Researcher: The target is a DNA-directed RNA polymerase subunit from Cannabis sativa.

Target sequence: MFFHIVLERNIQLHPRHFGRSLRDNIVSKLMKDVEGTCSGRHGFVVAITGIEEIGKGLIRDGTGFVTFPVKYQCVVFRPFKGEILEAVVSMVNKMGFFAEAGPVQIFVSNHLIPDDMEFQSGDMPNYTTSDGSVKIQKDSEVRLKIIGTRVDATEIFCIGTIKDDFLGVINDPSAT

Starting minibinder sequence: QKKRFSKKMQKALNYFVRLLRKGFDSSTRKKAIKKLRKLQKKKFSKSIVKFLYELFFFLFYLFQ

In silico complex, binder last:
């Protein structure tokens, strides 16, 4: 789920980068430091949308570096329990399948796949109904519900289910 | 250590967000849609393209 929030970060710069471009250097450093990073509290920082405030620089004793407290607006993505996401299957095995929704990786255990689907081994591993009408394989699009989340400094990992009404393969087979 | 979008993905994301920051007139919206279609033609990951479309609609409502 996307959120537009205000975060704060201390940006440290060396005074040799000061001048008429100071604001641009602060913003550039901020973007470099936070965009594309994960936080367990806020989720994945997608992009900065604005700067609310650049506070007074504080000189660090003995080093000459200056620290600027910056309040910024950003878009974050954080998966929630009970959230329904559309994802693309990235890998299938006998234990279940992995899918991706942007920065989020989701595992669906075989226990959370409808009982009428069975694992088929081979060149293209898949889960298929007994009549062959529905198939889950690499690049299949699925609608799933998040039942567990883990967000750390490097990734967003979730447990999902397709074992419910209106979940499962999205009927768009025209994708090549 | 730190899991990030690829450099190509981050560049596309930054362009898209900067474009939308300029305003929500029909010209900016058309440019954003053109960028998304271009990424689809380049065989970008389906999951990433879907994520960018969802982000577009979120930003569109946000900056209306």
């Amino acid at each position: 789920m996307f959120f537009h929030i205000v975060l704060e970060r201390n940006i440290q710069l060396h005074p040799r980068h000061f001048g008429r471009s100071l604001r641009d250097n602060i913003v550039s450093k901020l973007m470099k430091d936070v965009e594309g990073t994960c936080s367990g509290r806020h989720g994945f920082v997608v992009a900065i949308t604005g700067i609310e405030e650049i506070g007074k620089g504080l000189i660090r004793d003995g080093t000459g570096f200056v620290t600027f407290p910056v309040k910024y607006q950003c878009v974050v993505f954080r998966p929630f329990k009970g959230e329904i996401l559309e994802a693309v299957v990235s890998m299938v095995n006998k234990m279940g399948f992995f899918a991706e929704a942007g920065p989020v990786q989701i595992f669906v255990s075989n226990h959370l796949i409808p009982d009428d689907m069975e694992f088929q081994s081979g060149d293209m591993p898949n889960y298929t109904t007994s009549d062959g009408s529905v198939k889950i394989q690499k690049d299949s699009e699925v609608r799933l519900k998040i039942i567990g989340t883990r967000v750390d400094a490097t990734e967003i990992f979730c447990i999902g289910t397709i074992k419910d009404d209106f979940l499962g393969v999205i009927n768009d087979p025209s994708a090549t | 250590q730190k899991k990030r979008f690829s450099k190509k993905m981050q560049k596309a994301l930054n362009y898209f967000v900067r474009l939308l920051r300029k305003g929500f007139d029909s010209s900016t919206r058309k440019k954003a849609i053109k960028k998304l279609r271009k990424l689809q033609k380049k065989k970008f990951s389906k999951s990433i393209v879907k994520f960018l479309y969802e982000l577009f609609f979120f930003l569109f409502y946000l900056f209306q």

Modeller: All structures and binding effects here are computed predictions, with no laboratory measurement behind them.

Researcher: Does the replacement K8R, in the binder's first helix, damage the interface?

Modeller: No, predicted binding holds. Neither lysine nor arginine makes steady contact with the target here, and both are positively charged. The pose shifts, but the starting sequence remains the working design.

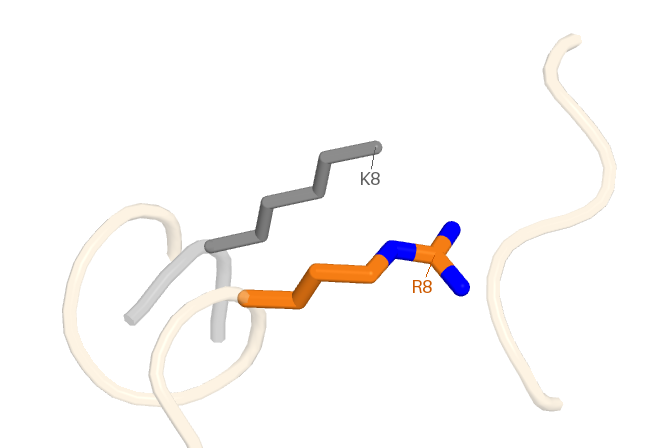
K8R, with the old binder overlaid on the new pose, the old side chain gray and the new orange; target residues, blue in these close-ups, are too distant to appear. The close-ups each come from a single predicted structure, whose polar contacts are dashed; the discussion ignores those that don't recur across predictions.

Researcher: Is the effect of M9L, next door, positive, negative or null?

Modeller: Negative, by prediction. The binder's M9 has no steady target contact, yet the leucine mutant cannot be placed reliably on the target. The contacts don't explain the loss, and methionine stays.

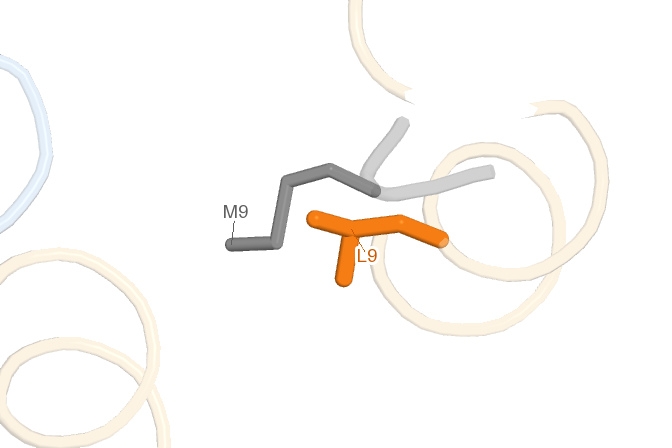
M9L overlaid on the earlier design's pose, with no target residue near enough to draw.

Researcher: Which binds more tightly, the L55W mutant or the working design?

Modeller: The working design, by a wide predicted margin. L55, in the binder's third helix, rests against the target's hydrophobic strand residues F2 and V46. With tryptophan no dependable pose emerges, perhaps because its double ring is too bulky for the space.

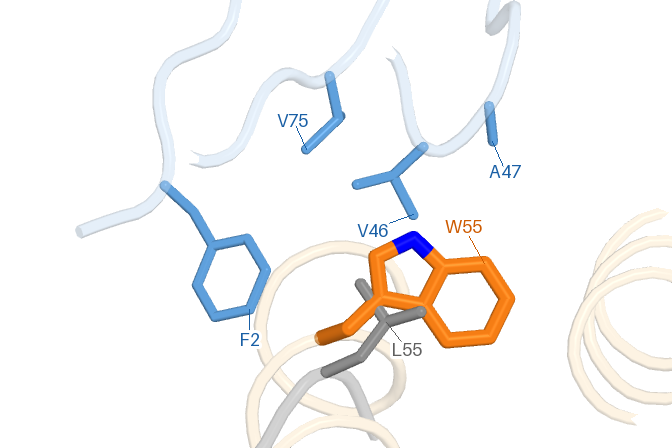
L55W with target residues F2, V46, A47 and V75.

Researcher: Would L62E, near the end of that helix, be a gain or a loss?

Modeller: Neither, in the prediction. Leucine lies against the target's H4, and glutamate keeps that contact while adding a hydrogen bond to it. The pose shifts and the binder's F63 also reaches H4, without net benefit, so L62 stays.

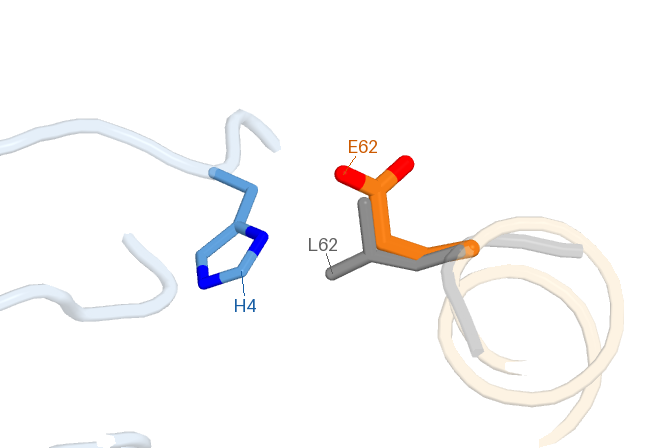
L62E beside the target's H4.

Researcher: The L62H mutant and the working design bind about equally: true or false?

Modeller: True, as modelled. Histidine likewise touches and hydrogen-bonds to the target's H4, and the binder's F63 joins in as the pose shifts. Leucine is kept, though the position seems equally comfortable with polar side chains.

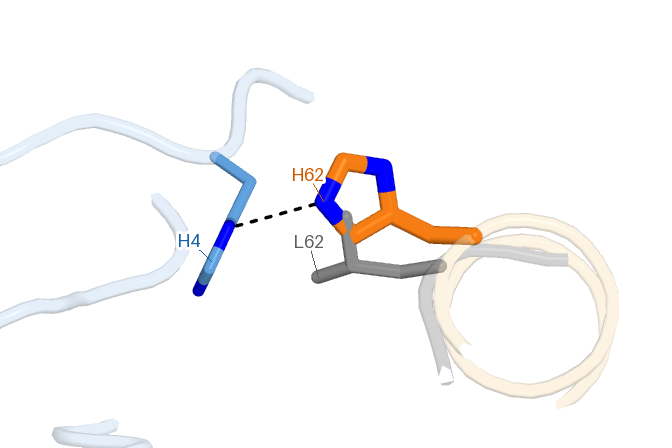
L62H beside the target's H4.

Researcher: Does R4K, in the binder's opening loop, harm the interface?

Modeller: No, binding likely holds. Arginine only grazes the target's K32, D33, E35, G36 and T37, while lysine settles against T37. The charge is preserved and little seems to be at stake, so R4 remains.

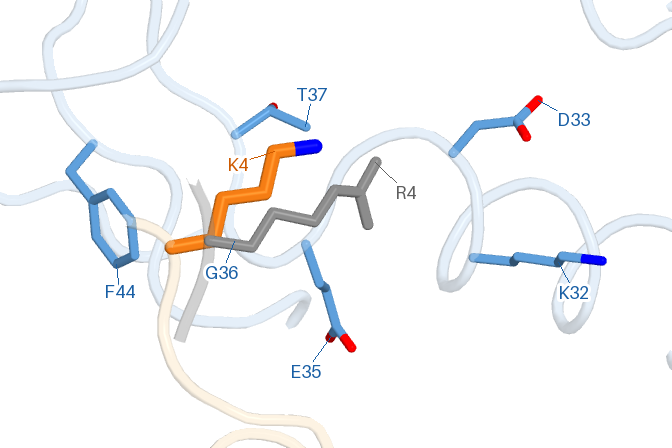
R4K with target residues K32, D33, E35, G36, T37 and F44.

Researcher: Is the effect of V17A/F58I positive, negative or null?

Modeller: Strongly negative, the prediction says. V17 in the binder's first helix touches the target's A47, and F58 in the third covers the target's F2, F3, H4 and V75. The mutant has no trustworthy pose. Both replacements remove hydrophobic bulk, a plausible cause, but the blame cannot be divided between them.

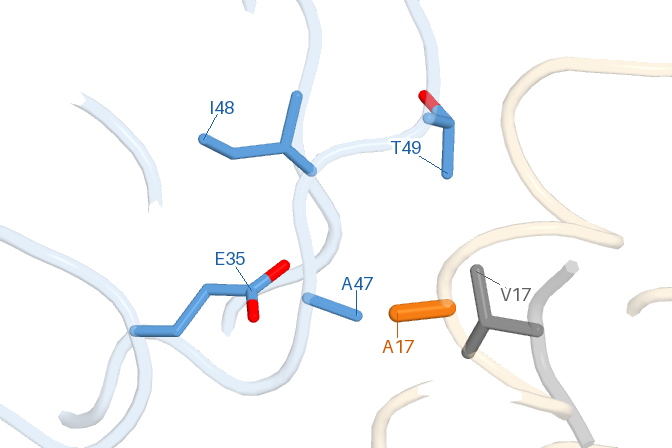
V17A from V17A/F58I, overlaid on the earlier design's pose, with target residues E35, A47, I48 and T49.

Researcher: Compare K50R with the working design. Which binds more tightly?

Modeller: The K50R mutant is predicted to. Lysine, in the binder's third helix, already forms salt bridges with the target's E86 and E141. Arginine keeps both and also lies against E86, so its broad, flat charged group probably fits this acidic patch more closely. This becomes the working design.

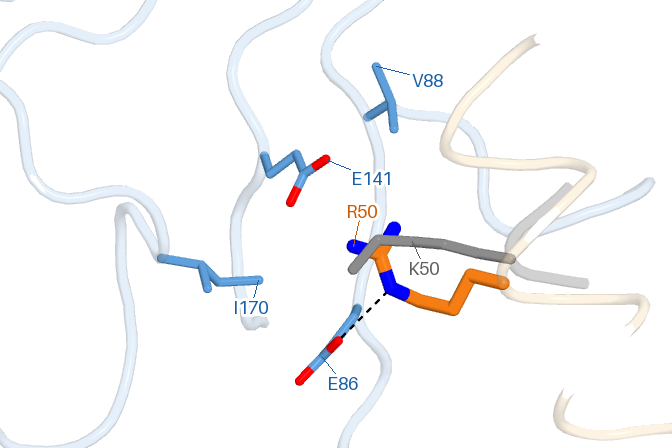
K50R with target residues E86, V88, E141 and I170.

Researcher: With R50 in place, would M9L be a gain or a loss?

Modeller: A large predicted loss. In this design the binder's M9 touches the target's loop at G102, and leucine again leaves the pose unresolved. Methionine's flexible, unbranched chain may suit the spot better, though this contact cannot account for the earlier loss. M9 stays.

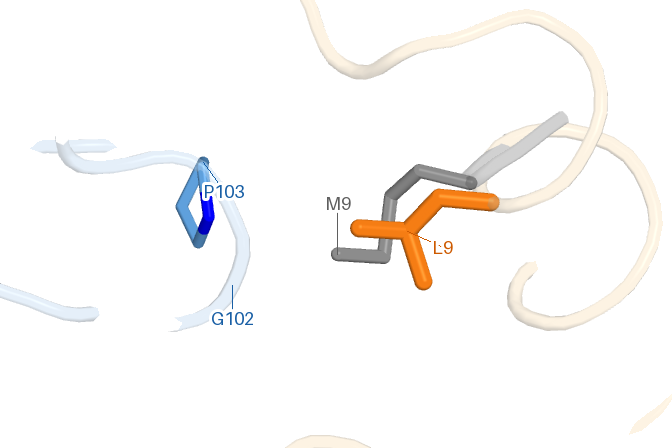
M9L overlaid on the earlier design's pose, with target residues G102 and P103.

Researcher: True or false: F51L binds about as well as the working design?

Modeller: False; its predicted binding is far weaker. F51, in the binder's third helix, spans the target's F2 and F77 and the loop residues G102 and P103. Leucine reaches only F2 and F77, and the binder's F5 also loses touch with the target's G36. The ring seems necessary to bridge strands and loop.

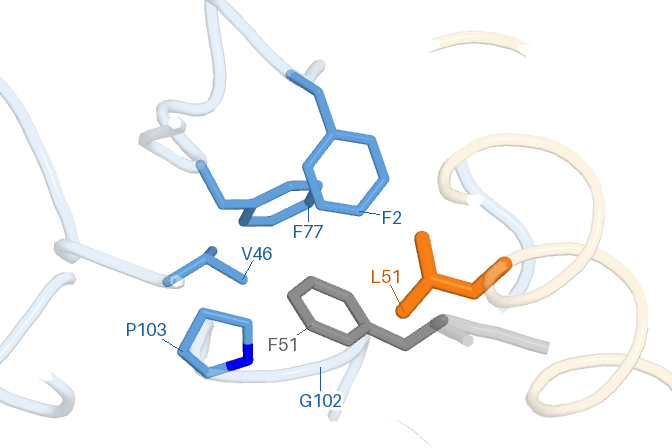
F51L with target residues F2, V46, F77, G102 and P103.

Researcher: Does K46M, earlier in the same helix, damage the interface?

Modeller: Yes, binding likely suffers. The binder's lysine lies against the target's E141, whereas methionine finds no steady partner and the binder adopts a different pose. A positive charge probably suits this acidic neighbourhood, and K46 is retained.

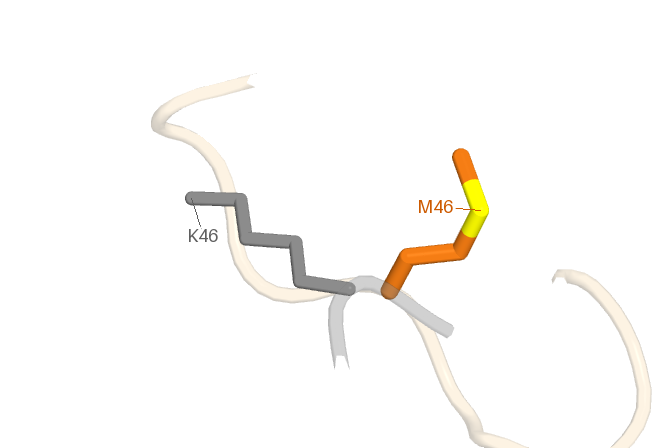
K46M, with the old binder overlaid on the new pose and no target residue within drawing range.

Researcher: Is R21A/F58V positive, negative or null for affinity?

Modeller: Heavily negative, as computed. R21, in the binder's first helix, touches the target's M31 and forms a salt bridge with its E35, and alanine does neither. Valine at binder position 58 keeps the target's F2 but gives up F3, H4 and V75. Either loss could matter, and neither replacement is kept.

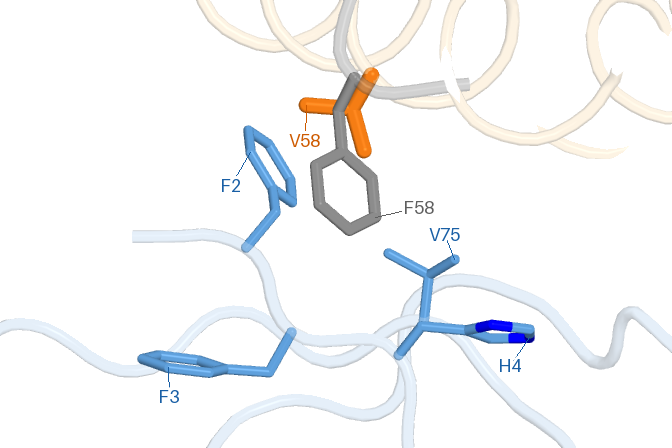
F58V from R21A/F58V, with target residues F2, F3, H4 and V75.

Researcher: Which is the tighter binder, Y15K/V17L or the working design?

Modeller: The mutant, according to the prediction. Both positions are in the binder's first helix. Position 15 has no steady target contact either way, leucine at 17 touches the target's A47 as valine does, and the binder's R21 loses contact with the target's M31. Leucine may fill the space better or favor the helix, but the contacts don't explain the gain, and neither replacement can take sole credit. Both enter the working design.

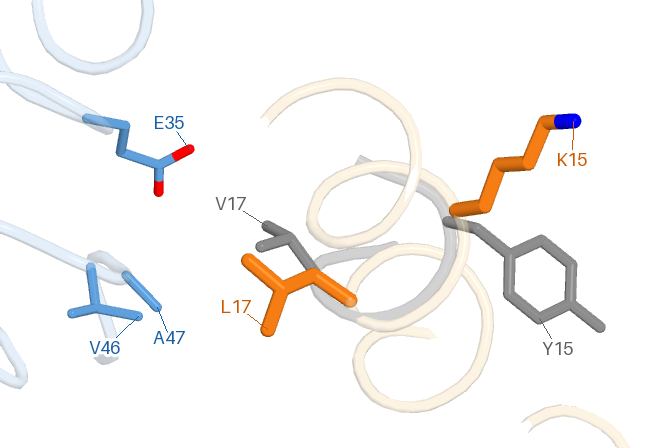
Y15K/V17L with target residues E35, V46 and A47.

Researcher: Would F58M be a gain or a loss?

Modeller: A large loss is predicted. Methionine touches the same target residues as phenylalanine, F2, F3, H4 and V75, and the binder's R21 even regains the target's M31. The contacts alone don't explain it; a rigid, flat ring may cover these strands better than a flexible chain. F58 stays.

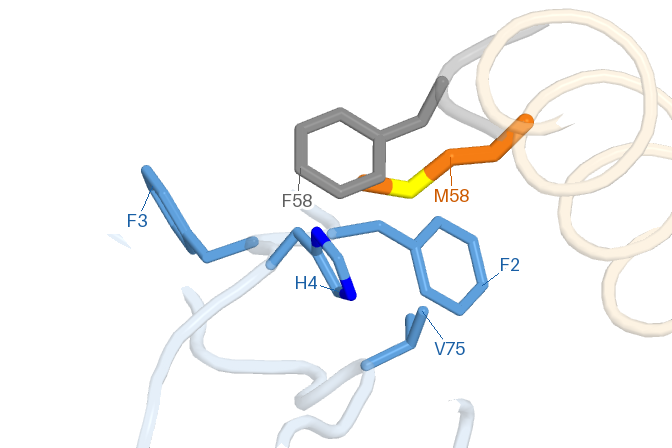
F58M with target residues F2, F3, H4 and V75.

Researcher: F51L/F63A and the working design bind about equally. True or false?

Modeller: False; the mutant is expected to bind far worse. Leucine again holds only the target's F2 and F77, giving up V46, G102 and P103, and alanine at the binder's tip loses the target's T49. A new backbone hydrogen bond between the binder's Q1 and the target's T154 does not compensate. F51L is very costly alone in the earlier design, so the cost of F63A is unclear. Both phenylalanines remain.

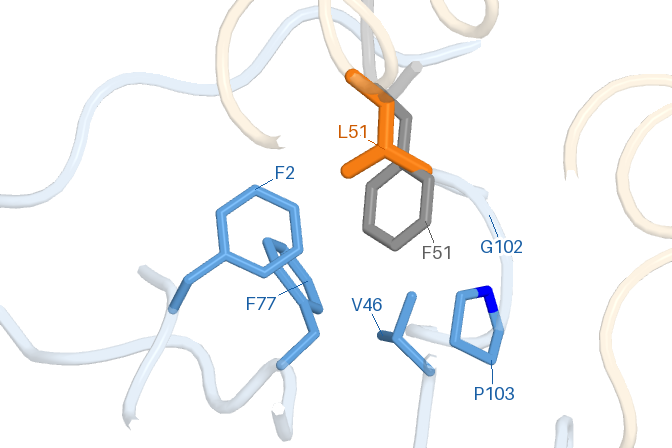
F51L from F51L/F63A, with target residues F2, V46, F77, G102 and P103.

Researcher: Does R21G hurt the interface?

Modeller: Yes, predicted binding suffers badly. The binder's arginine forms a salt bridge with the target's E35 and a hydrogen bond to the backbone of its I48. Glycine loses both and may also loosen the helix. This single replacement suggests that R21 is an important anchor, and arginine stays.

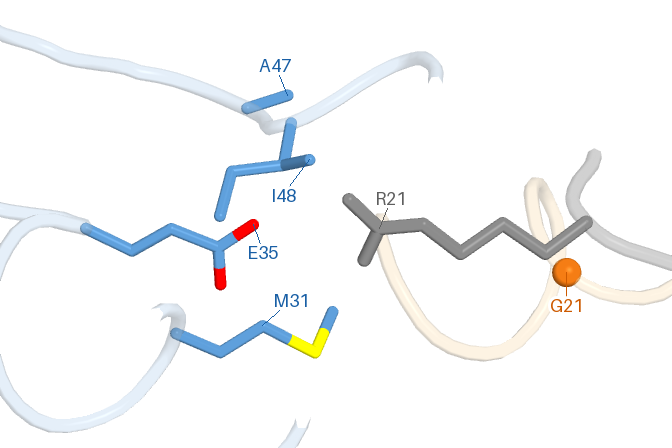
R21G with target residues M31, E35, A47 and I48.

Researcher: Is the effect of K2F/F58I positive, negative or null?

Modeller: Sharply negative in the prediction. K2, in the binder's opening loop, touches the target's T37 and sits near its like-charged R9. Phenylalanine removes that charge but merely brushes the target's C38, A153 and T154. Isoleucine at 58 keeps only the target's F2. Elsewhere, the binder's R4 loses T37 while its R21 gains M31. The result fits the other losses at 58, but K2F may contribute, and both are dropped.

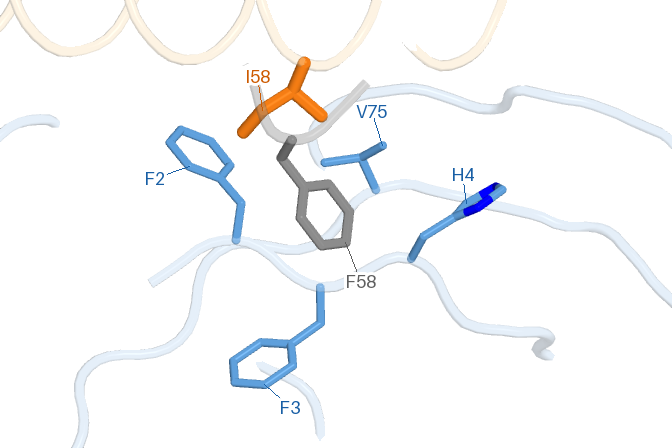
F58I from K2F/F58I, with target residues F2, F3, H4 and V75.

Researcher: Compare L55F with the working design. Which binds more tightly?

Modeller: The L55F mutant, as modelled. Phenylalanine keeps leucine's contacts with the target's F2 and V46 and extends to V75. Given the tryptophan result in the starting design, this hydrophobic space seems to have room for a single ring but not a double one. L55F joins the working design.

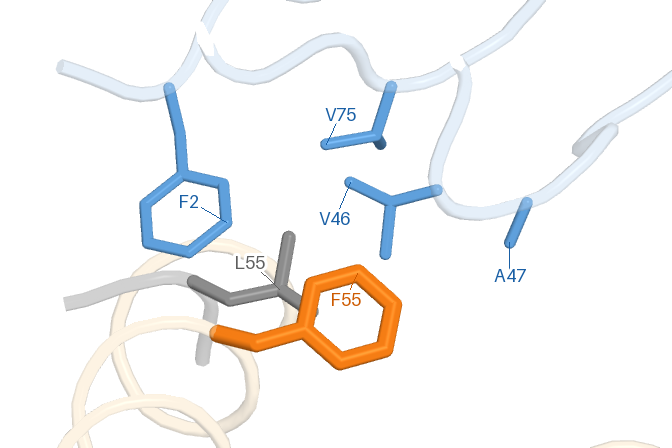
L55F with target residues F2, V46, A47 and V75.

Researcher: Which design is best overall?

Modeller: The one carrying Y15K/V17L/K50R/L55F. Its predicted binding is far better than the starting design's, and its interface is modelled with confidence.

Final sequence: QKKRFSKKMQKALNKFLRLLRKGFDSSTRKKAIKKLRKLQKKKFSKSIVRFLYEFFFFLFYLFQ

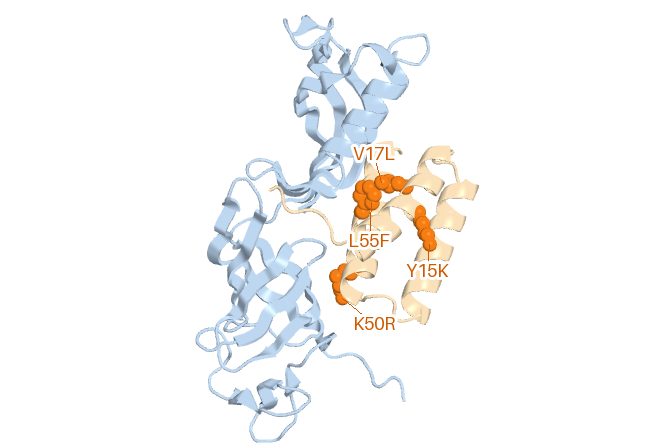
The final complex, with the target pale blue, the binder pale orange and the side chains that differ from the start as orange spheres.

Researcher: What does this target want from a binder?

Modeller: Above all, the predictions favor phenylalanines at binder positions 51, 55 and 58, along one face of the third helix. They cover the target's F2, V46, V75 and F77, reaching its G102 and P103 on one side and F3 and H4 on the other. The first helix extends this hydrophobic surface with M9 against the target's G102 and P103, L13 against V46 and L17 against A47.

Around that core, they favor positive side chains facing the target's glutamates: arginine at binder position 21 for E35, arginine at 50 for E86 and E141, and lysine at 46 beside E141. The binder's K3 and F5 also make backbone hydrogen bonds, to the target's C38 and T154 and to G36 respectively, although no mutant probes them. Binder positions 4 and 8 tolerate swaps between lysine and arginine, and 62 accepts polar residues without predicted gain.

The predictions argue against giving up the ring at 51 or 58, enlarging 55 to tryptophan, putting leucine at 9, or removing the positive side chain at 21 or 46.